User: The target is a UBX domain-containing protein from Haemonchus placei.

Target sequence: MCISRRGGLIFFICFFKEARKAKASGLPPPEASAPTQASSSPAPKTEYKEAMIQVRLPSGQAVRQSFGASEPLSAVRLWLEINHSDGTPFSLLMPFPRKLMTDEDYDKPLKELGLVPSANFVMTR

Starting minibinder: SFEILIRMVKEWLRMFERMAREYRRRGNEEKARRIEELIRKLERILRQLKRLRRFERRYGRKSKVVRELLRVLLKRMREIEEQLEKIISN

This is the structural model for those sequences.
């Protein structure tokens, strides 16, 4: 192996070790701040802070993820693109009532779209 | 930050491309092809990092979802490094 490029590989290994340390050193303090999920006690104001989003994949598998109610729908799309997509384009369909989500919808918070405290989508191709 | 990671992946792409060309020039088509598969994975990671950066710029906050997705991408980069090491050492 011509190792003239080994400096780049060694740098990469060291960078990952430092990034891993930084993530690990960010461990939360002893758990006294939020020991349980916020949704375990319904708020008297009926305001929910999170949305449980379920998406049915083309395979038929359903996947679930919790998002902040103020997060845009784009966060859901990004999560799907990274974890549950092969890179091919897809759309999100709300099945009941039937609505294909548009570019304008992706900028809106989940609560504004009526997706809090939960919503179901179908990933279409 | 995302700029540092994006620059690193671009440097990795250059390095992997040179390695694949060298193996192919020496007649080792199998190692060249295996490295080319890693290049495609890195190109996908590069696009995903740019989308995470765009998301952070547009919405102006770090959510737990962005941090979790970044952790997933970093793990995949580490796995690619491990796969390259196996190709080189065999």
């Amino acid at each position: 192996m011509c190792i003239s490029r080994r400096g780049g590989l060694i740098f990469f290994i060291c960078f990952f070790k430092e990034a891993r340390k930084a993530k690990a050193s960010g461990l939360p303090p002893p758990e006294a701040s939020a020991p349980t999920q916020a949704s375990s006690s319904p708020a008297p104001k009926t305001e929910y802070k999170e949305a449980m989003i379920q998406v049915r994949l083309p395979s038929g598998q359903a996947v679930r993820q919790s998002f902040g109610a103020s997060e845009p729908l784009s966060a859901v799309r990004l999560w799907l693109e990274i974890n549950h997509s092969d890179g091919t384009p897809f759309s999100l369909l709300m099945p009941f009532p039937r609505k294909l989500m548009t570019d304008e919808d992706y900028d809106k918070p989940l609560k504004e779209l009526g997706l809090v405290p939960s919503a179901n989508f179908v990933m279409t191709r | 930050s995302f700029e540092i990671l994006i620059r690193m992946v671009k440097e990795w792409l250059r390095m992997f491309e040179r390695m694949a060309r060298e193996y192919r020039r020496r007649g080792n088509e199998e190692k060249a092809r295996r490295i080319e598969e890693l290049i495609r994975k890195l190109e996908r990671i590069l696009r995903q990092l740019k989308r995470l950066r765009r998301f952070e710029r547009r919405y102006g906050r770090k959510s737990k979802v962005v941090r979790e997705l970044l952790r997933v991408l970093l793990k995949r980069m580490r796995e690619i490094e491990e796969q390259l090491e196996k190709i080189i050492s065999n």

Model: All structures and outcomes here are computed predictions, plausible but not checked by measurement.

User: What does Met19His/Tyr59Met/Leu70Val do to the binder?

Model: It is predicted to weaken binding relative to the start. Tyr59, on helix 2, rests against target Pro72 and Ser74 and hydrogen-bonds to Ser74 and Asp107. Methionine keeps none of this, and binder Ser63 also loses its hydrogen bond to target Glu71. Positions 19 and 70 make no lasting contact, so the missing ring and hydroxyl are the likeliest cause.

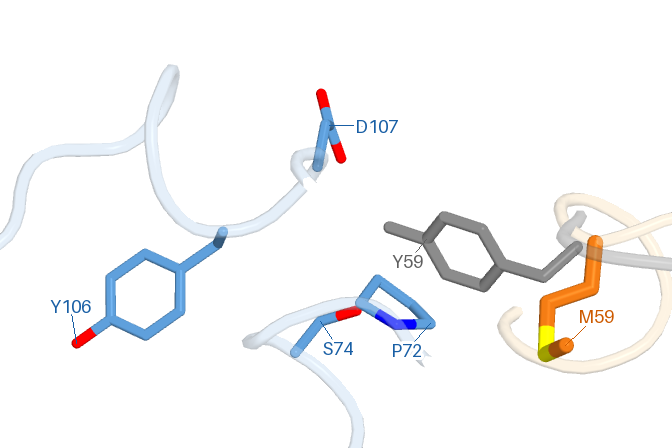
Tyr59Met, with the old side chain in gray, the new in orange, and target Pro72, Ser74, Tyr106 and Asp107 in blue. These views use one predicted model apiece and draw its polar contacts as dashes; some don't hold up in repeat predictions, and the text doesn't count them.

User: How about Met8Trp/Arg76His/Met77Phe?

Model: This variant ranks far lower than the start. On helix 1, position 8 leaves target Phe12 and Phe15 for Ala19, Ala22, Lys23 and Leu27. On helix 3, position 77 trades target Phe16 for Lys23, and His76 loses arginine's hydrogen bond to the target's Ile82 backbone. The bulkier rings may push the binder off the phenylalanine patch.

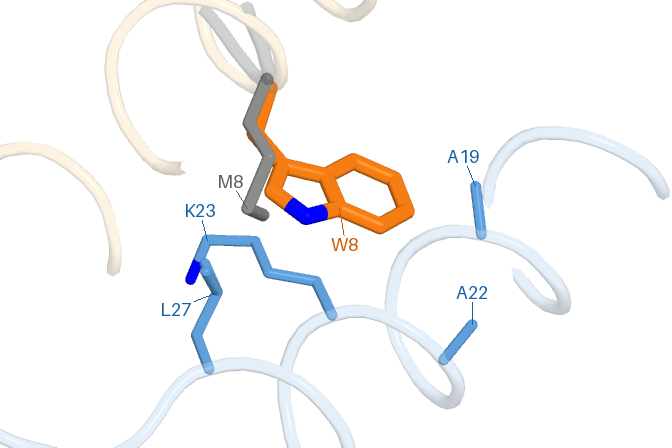
Met8Trp with target Ala19, Ala22, Lys23 and Leu27, the old binder overlaid on the new pose.

User: And Met8Leu/Tyr59Val/Leu74Arg?

Model: The calculation disfavors it. Leu8 still lies against target Phe12 and Phe15, and Arg74 against target Phe16. Val59, however, reaches only target Pro72 and has no hydroxyl for hydrogen bonding, which again suggests that the tyrosine matters.

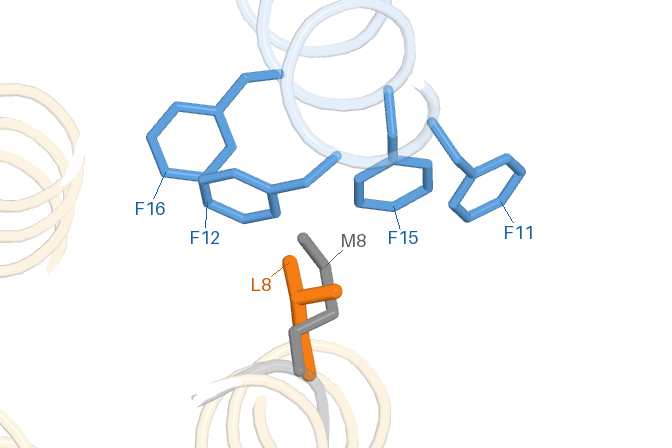
Met8Leu beside target Phe11, Phe12, Phe15 and Phe16.

User: What happens with Trp12Tyr/Arg78Met/Glu81Asp?

Model: Binding is predicted to weaken. Binder Trp12 spans target Phe12 and Phe16, whereas tyrosine gives up Phe16 for Gly8 and Leu9, hydrogen-bonding to the Gly8 backbone. The shorter Asp81 loses target Phe12 and only grazes Leu9 and Ile13. Met78 removes a positive charge near target Arg20 and meets Phe16, but apparently cannot offset the lost packing.

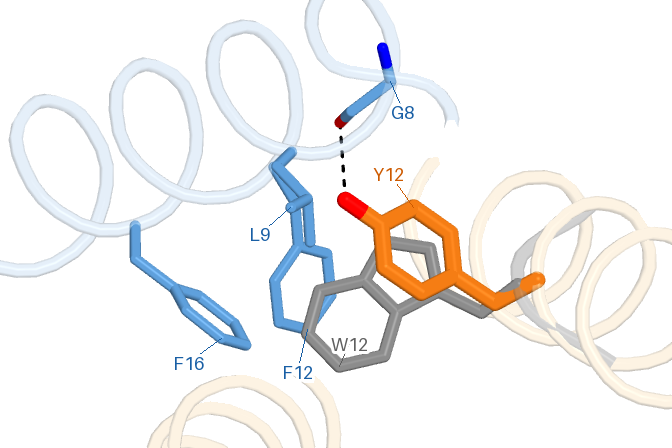
Trp12Tyr with target Gly8, Leu9, Phe12 and Phe16.

User: What about Arg51Leu/Arg58Lys/Val65Thr?

Model: It ranks higher than the start and becomes the current lead. On helix 3, Val65 lies against target Phe67; the similarly sized threonine instead meets Ala75 and hydrogen-bonds to Glu71. On helix 2, Leu51 replaces a salt bridge to target Glu81 with packing, while Lys58 preserves the bridge to target Asp107. As the pose adjusts, binder Tyr59 settles against Asp107 and binder Arg76 bonds to target Asn83. The added hydrogen bonds plausibly help, though no single substitution can take the credit.

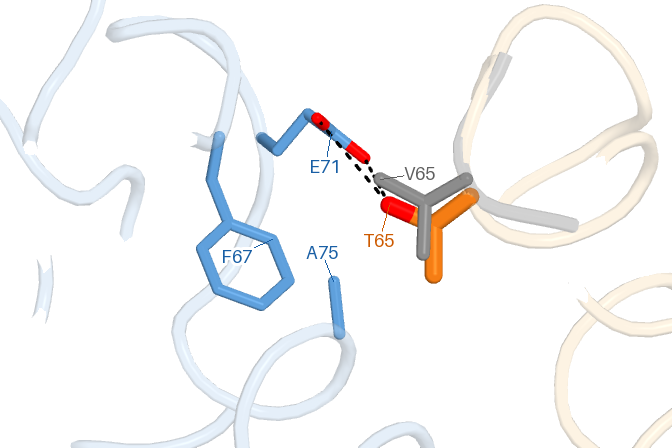
Val65Thr with target Phe67, Glu71 and Ala75, the old binder overlaid on the new pose.

User: Building on that lead, what does Met19Leu/Leu51Met/Leu84Met do?

Model: The ranking is essentially unchanged, so the lead stays. Met51 keeps the contact with target Glu81 and adds Leu78, Leu19 reaches target Ile3, and position 84 remains unengaged. Binder Tyr59 loses a hydrogen bond to the target's Tyr106 backbone, so gains and losses may cancel.

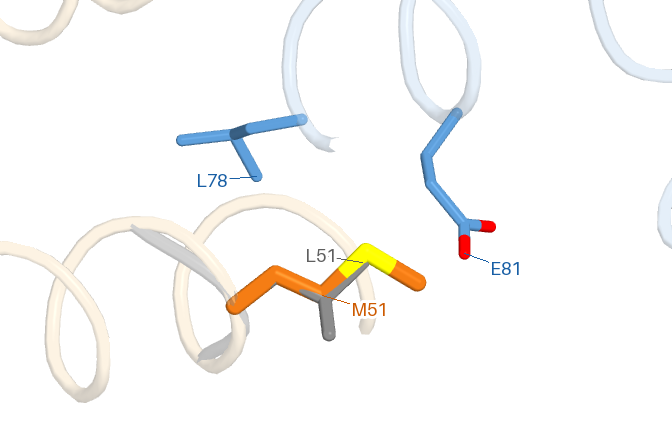
Leu51Met with target Leu78 and Glu81, the old binder overlaid on the new pose.

User: And Leu70Lys/Glu85Leu/Ile88Val?

Model: It ranks about level with the current lead and is not kept. Lys70 only brushes target Lys23, and positions 85 and 88 have no stable contact before or after. These helix 3 sites seem peripheral.

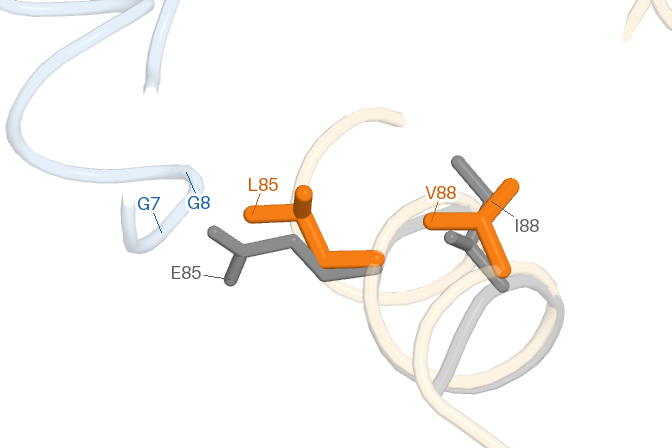
Glu85Leu and Ile88Val with target Gly7 and Gly8, the old binder overlaid on the new pose.

User: How does Ile4Ser/Leu69Lys/Arg78Gln fare?

Model: It is predicted to weaken binding greatly. Leu69, on helix 3, nestles among target Leu78, Trp79 and Ile82. Lysine retains only Leu78, forming a salt bridge with target Glu81 but approaching the like-charged Arg77, and the binder adopts a different pose. Positions 4 and 78 have no lasting contact either way, so charge in this hydrophobic patch is the probable problem.

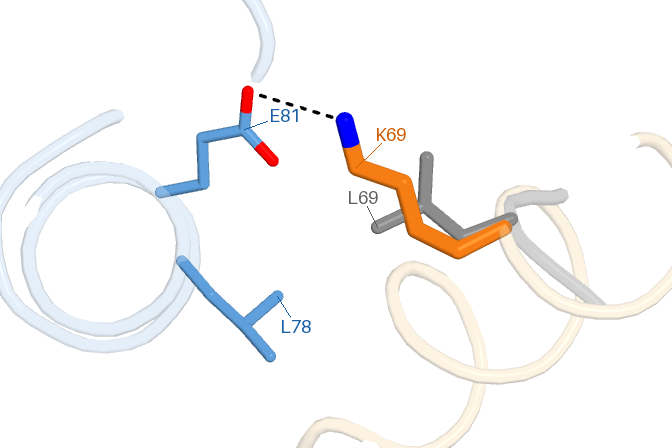
Leu69Lys with target Leu78 and Glu81, the old binder overlaid on the new pose.

User: What of Arg61Glu/Val72Pro/Glu81Asn?

Model: This variant ranks lower. Loop position 61 stays off the target, while Pro72 and Asn81 merely skim it. Binder Tyr59 loses its packing against target Asp107, although binder Gln48 and Leu51 gain contacts. These mixed changes give no clear explanation; proline, lacking a backbone NH, may distort helix 3.

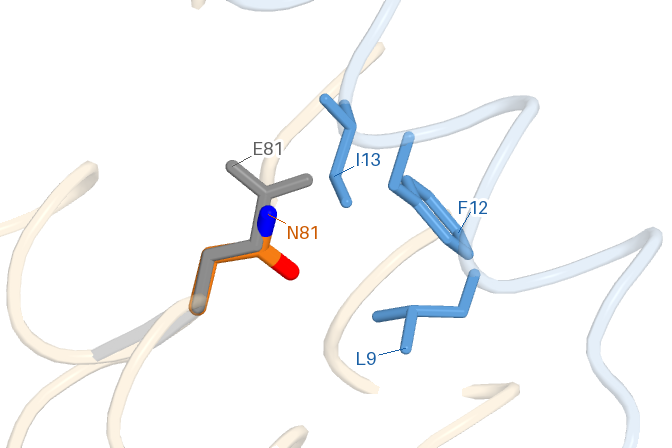
Glu81Asn with target Leu9, Phe12 and Ile13, the old binder overlaid on the new pose.

User: What does Glu22Ile/Arg76Tyr/Arg78Tyr do?

Model: It is disfavored by the calculation. Tyr76 keeps the bond to the target's Ile82 backbone but drops the one to Asn83, Tyr78 gains target Phe16, and position 22 remains unengaged. Meanwhile, binder Leu52 leaves target Leu78 and Ile82, and binder Tyr59 loses its bond to target Ser74. Accommodating the new rings may unseat helix 2.

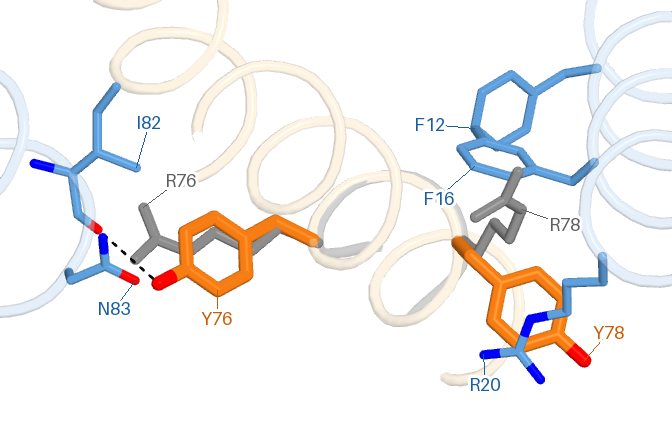
Arg76Tyr and Arg78Tyr with target Phe12, Phe16, Arg20, Ile82 and Asn83, the old binder overlaid on the new pose.

User: And Gln48Met/Lys58Leu/Leu74Lys?

Model: It ranks far lower. The binder cannot be placed reliably, so its new contacts are unknown. In the current lead, Gln48 rests on target Ile82, Lys58 pairs with target Asp107, and Leu74 has no stable partner. Leucine at 58 cannot form that salt bridge, which may contribute.

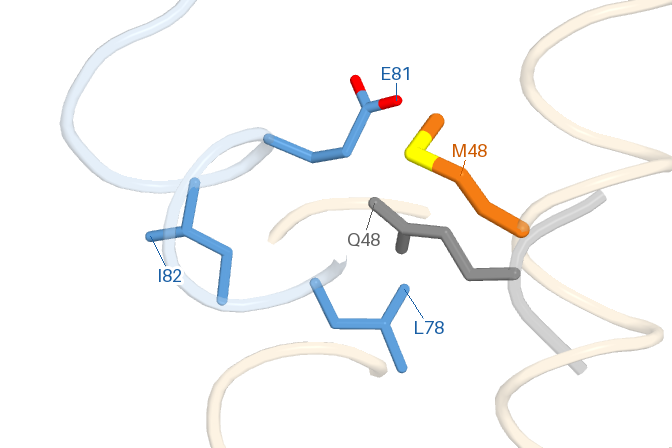
Gln48Met with target Leu78, Glu81 and Ile82.

User: How about Leu5Ala/Lys58Met/Tyr59His?

Model: Weaker binding is predicted. Uncharged Met58 only grazes target Asp107, and His59 retains target Pro72 but none of tyrosine's hydrogen bonds. Position 5 has no lasting contact, so the loss probably comes from dismantling the polar network around Asp107.

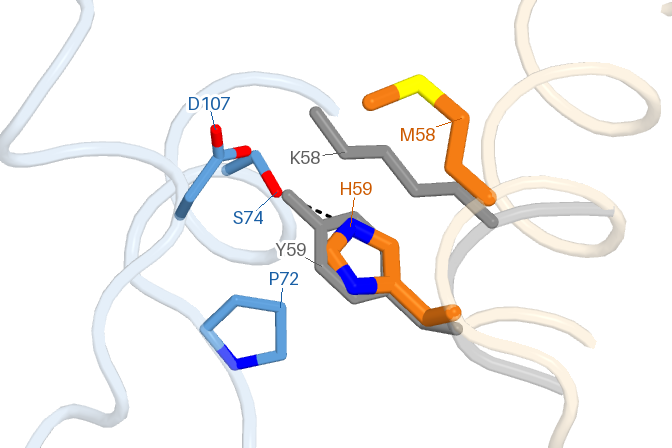
Tyr59His and Lys58Met with target Pro72, Ser74 and Asp107, the old binder overlaid on the new pose.

User: What happens with Arg26Ile/Lys58Glu/Arg78Pro?

Model: The calculation strongly disfavors it. Glu58 carries the same charge as target Asp107, and the salt bridge disappears. Binder Leu52 loses target Leu78 and Ile82, and binder Tyr59 its bond to target Ser74. Pro78 meets target Phe16 but may strain helix 3, while position 26 stays unengaged. Both the charge reversal and the proline could be responsible.

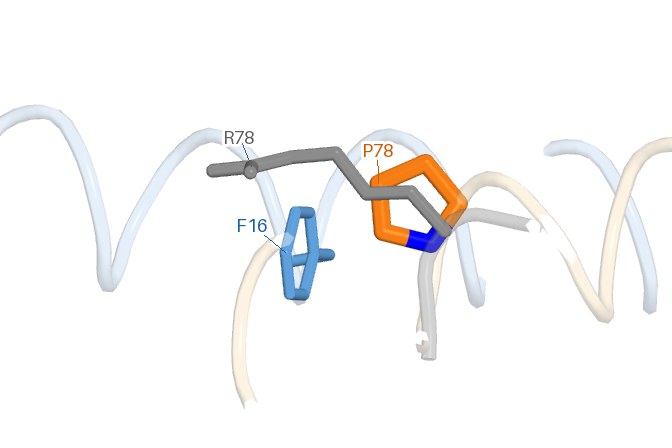
Arg78Pro with target Phe16, the old binder overlaid on the new pose.

User: And Arg26Asn/Phe55Met/Glu81Asn?

Model: This variant is predicted to weaken binding sharply. Phe55, on helix 2, covers target Pro72, Ser74, Ala75 and Leu78, whereas methionine reaches only Ala75. Nearby, binder Leu52 loses target Ile82 and binder Tyr59 loses target Ser74. Asn26 makes no stable contact, and Asn81 gains target Phe12 and Phe16. The broad ring at 55 probably helps seat its neighbors in a way a flexible chain cannot.

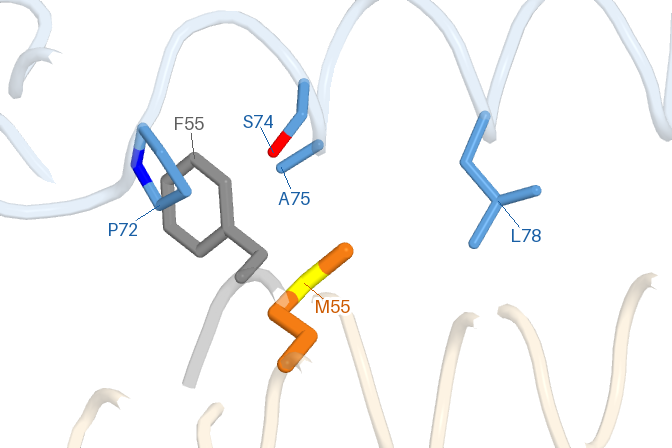
Phe55Met with target Pro72, Ser74, Ala75 and Leu78.

User: What about Glu22Arg/Leu70Thr/Leu74Phe?

Model: It is predicted to strengthen binding and becomes the current lead. Where Leu74 has no lasting contact in the previous lead, Phe74 lies against target Phe16 and Lys23. Thr70 just brushes Lys23, and Arg22 stays off the target. A ring suits both an aromatic partner and lysine's hydrocarbon stem, so Phe74 may explain the gain, though its effect is not isolated.

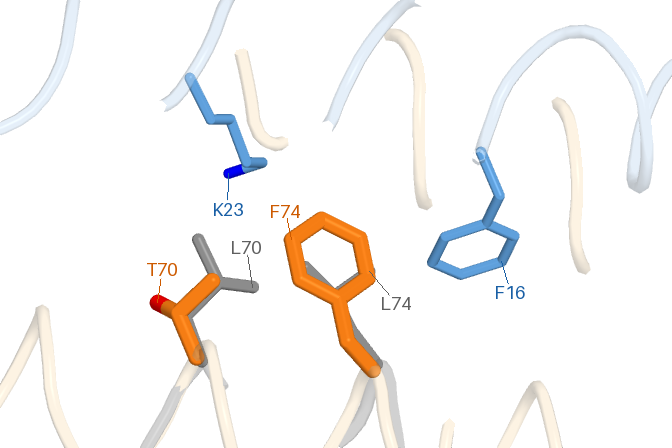
Leu74Phe and Leu70Thr with target Phe16 and Lys23, the old binder overlaid on the new pose.

User: How does Met15Phe/Arg71His/Phe74Asp compare with that?

Model: It ranks about the same, and the lead stands. Asp74 exchanges the ring's contacts for a salt bridge with target Arg20, which binder Glu81 also pairs with after leaving target Phe12. Position 15 moves from target Gly8 to Leu9 and Phe12, and His71 meets target Leu27. These gains may compensate for losing Phe74.

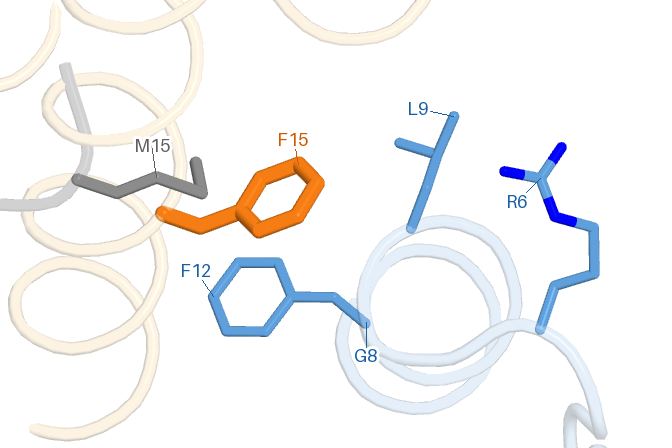
Met15Phe with target Arg6, Gly8, Leu9 and Phe12.

User: Which design ranks highest overall?

Model: The one carrying Arg51Leu/Arg58Lys/Val65Thr and Glu22Arg/Leu70Thr/Leu74Phe. It ranks above the start, and its interface is predicted with confidence.

Final sequence: SFEILIRMVKEWLRMFERMARRYRRRGNEEKARRIEELIRKLERILRQLKLLRRFERKYGRKSKTVRELTRVLFKRMREIEEQLEKIISN

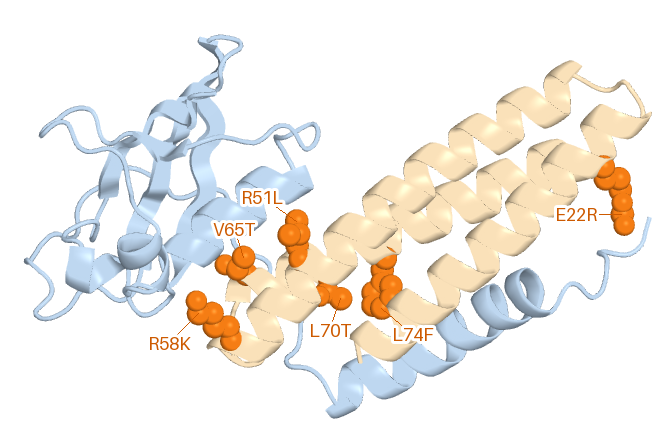
The final complex, with the target in pale blue, the binder in pale orange, and side chains that differ from the start as orange spheres.

User: What does this target want from a binder?

Model: The predictions favor a hydrophobic center, with binder Leu52, Phe55 and Leu69 covering the surface formed by target Pro72, Ala75, Leu78, Trp79 and Ile82. Around it they favor matched polar groups: a positive residue at 58 for target Asp107, tyrosine at 59 for target Ser74, Tyr106 and Asp107, hydroxyls at 63 and 65 for target Glu71, and arginine at 76 for target Ile82 and Asn83.

The target's Phe12, Phe15 and Phe16 form another patch, suited to binder Met8, Trp12, Met77 and Phe74, although aspartate at 74 is tolerated alongside other changes. Binder position 51 accepts leucine or methionine, and 84, 85 and 88 appear permissive.

The calculation disfavors variants that replace Phe55 or Tyr59, remove the positive charge at 58, put lysine at 69, crowd positions 8 and 77 with rings, or introduce proline into helix 3. Because the substitutions come in groups, each of these preferences remains an inference.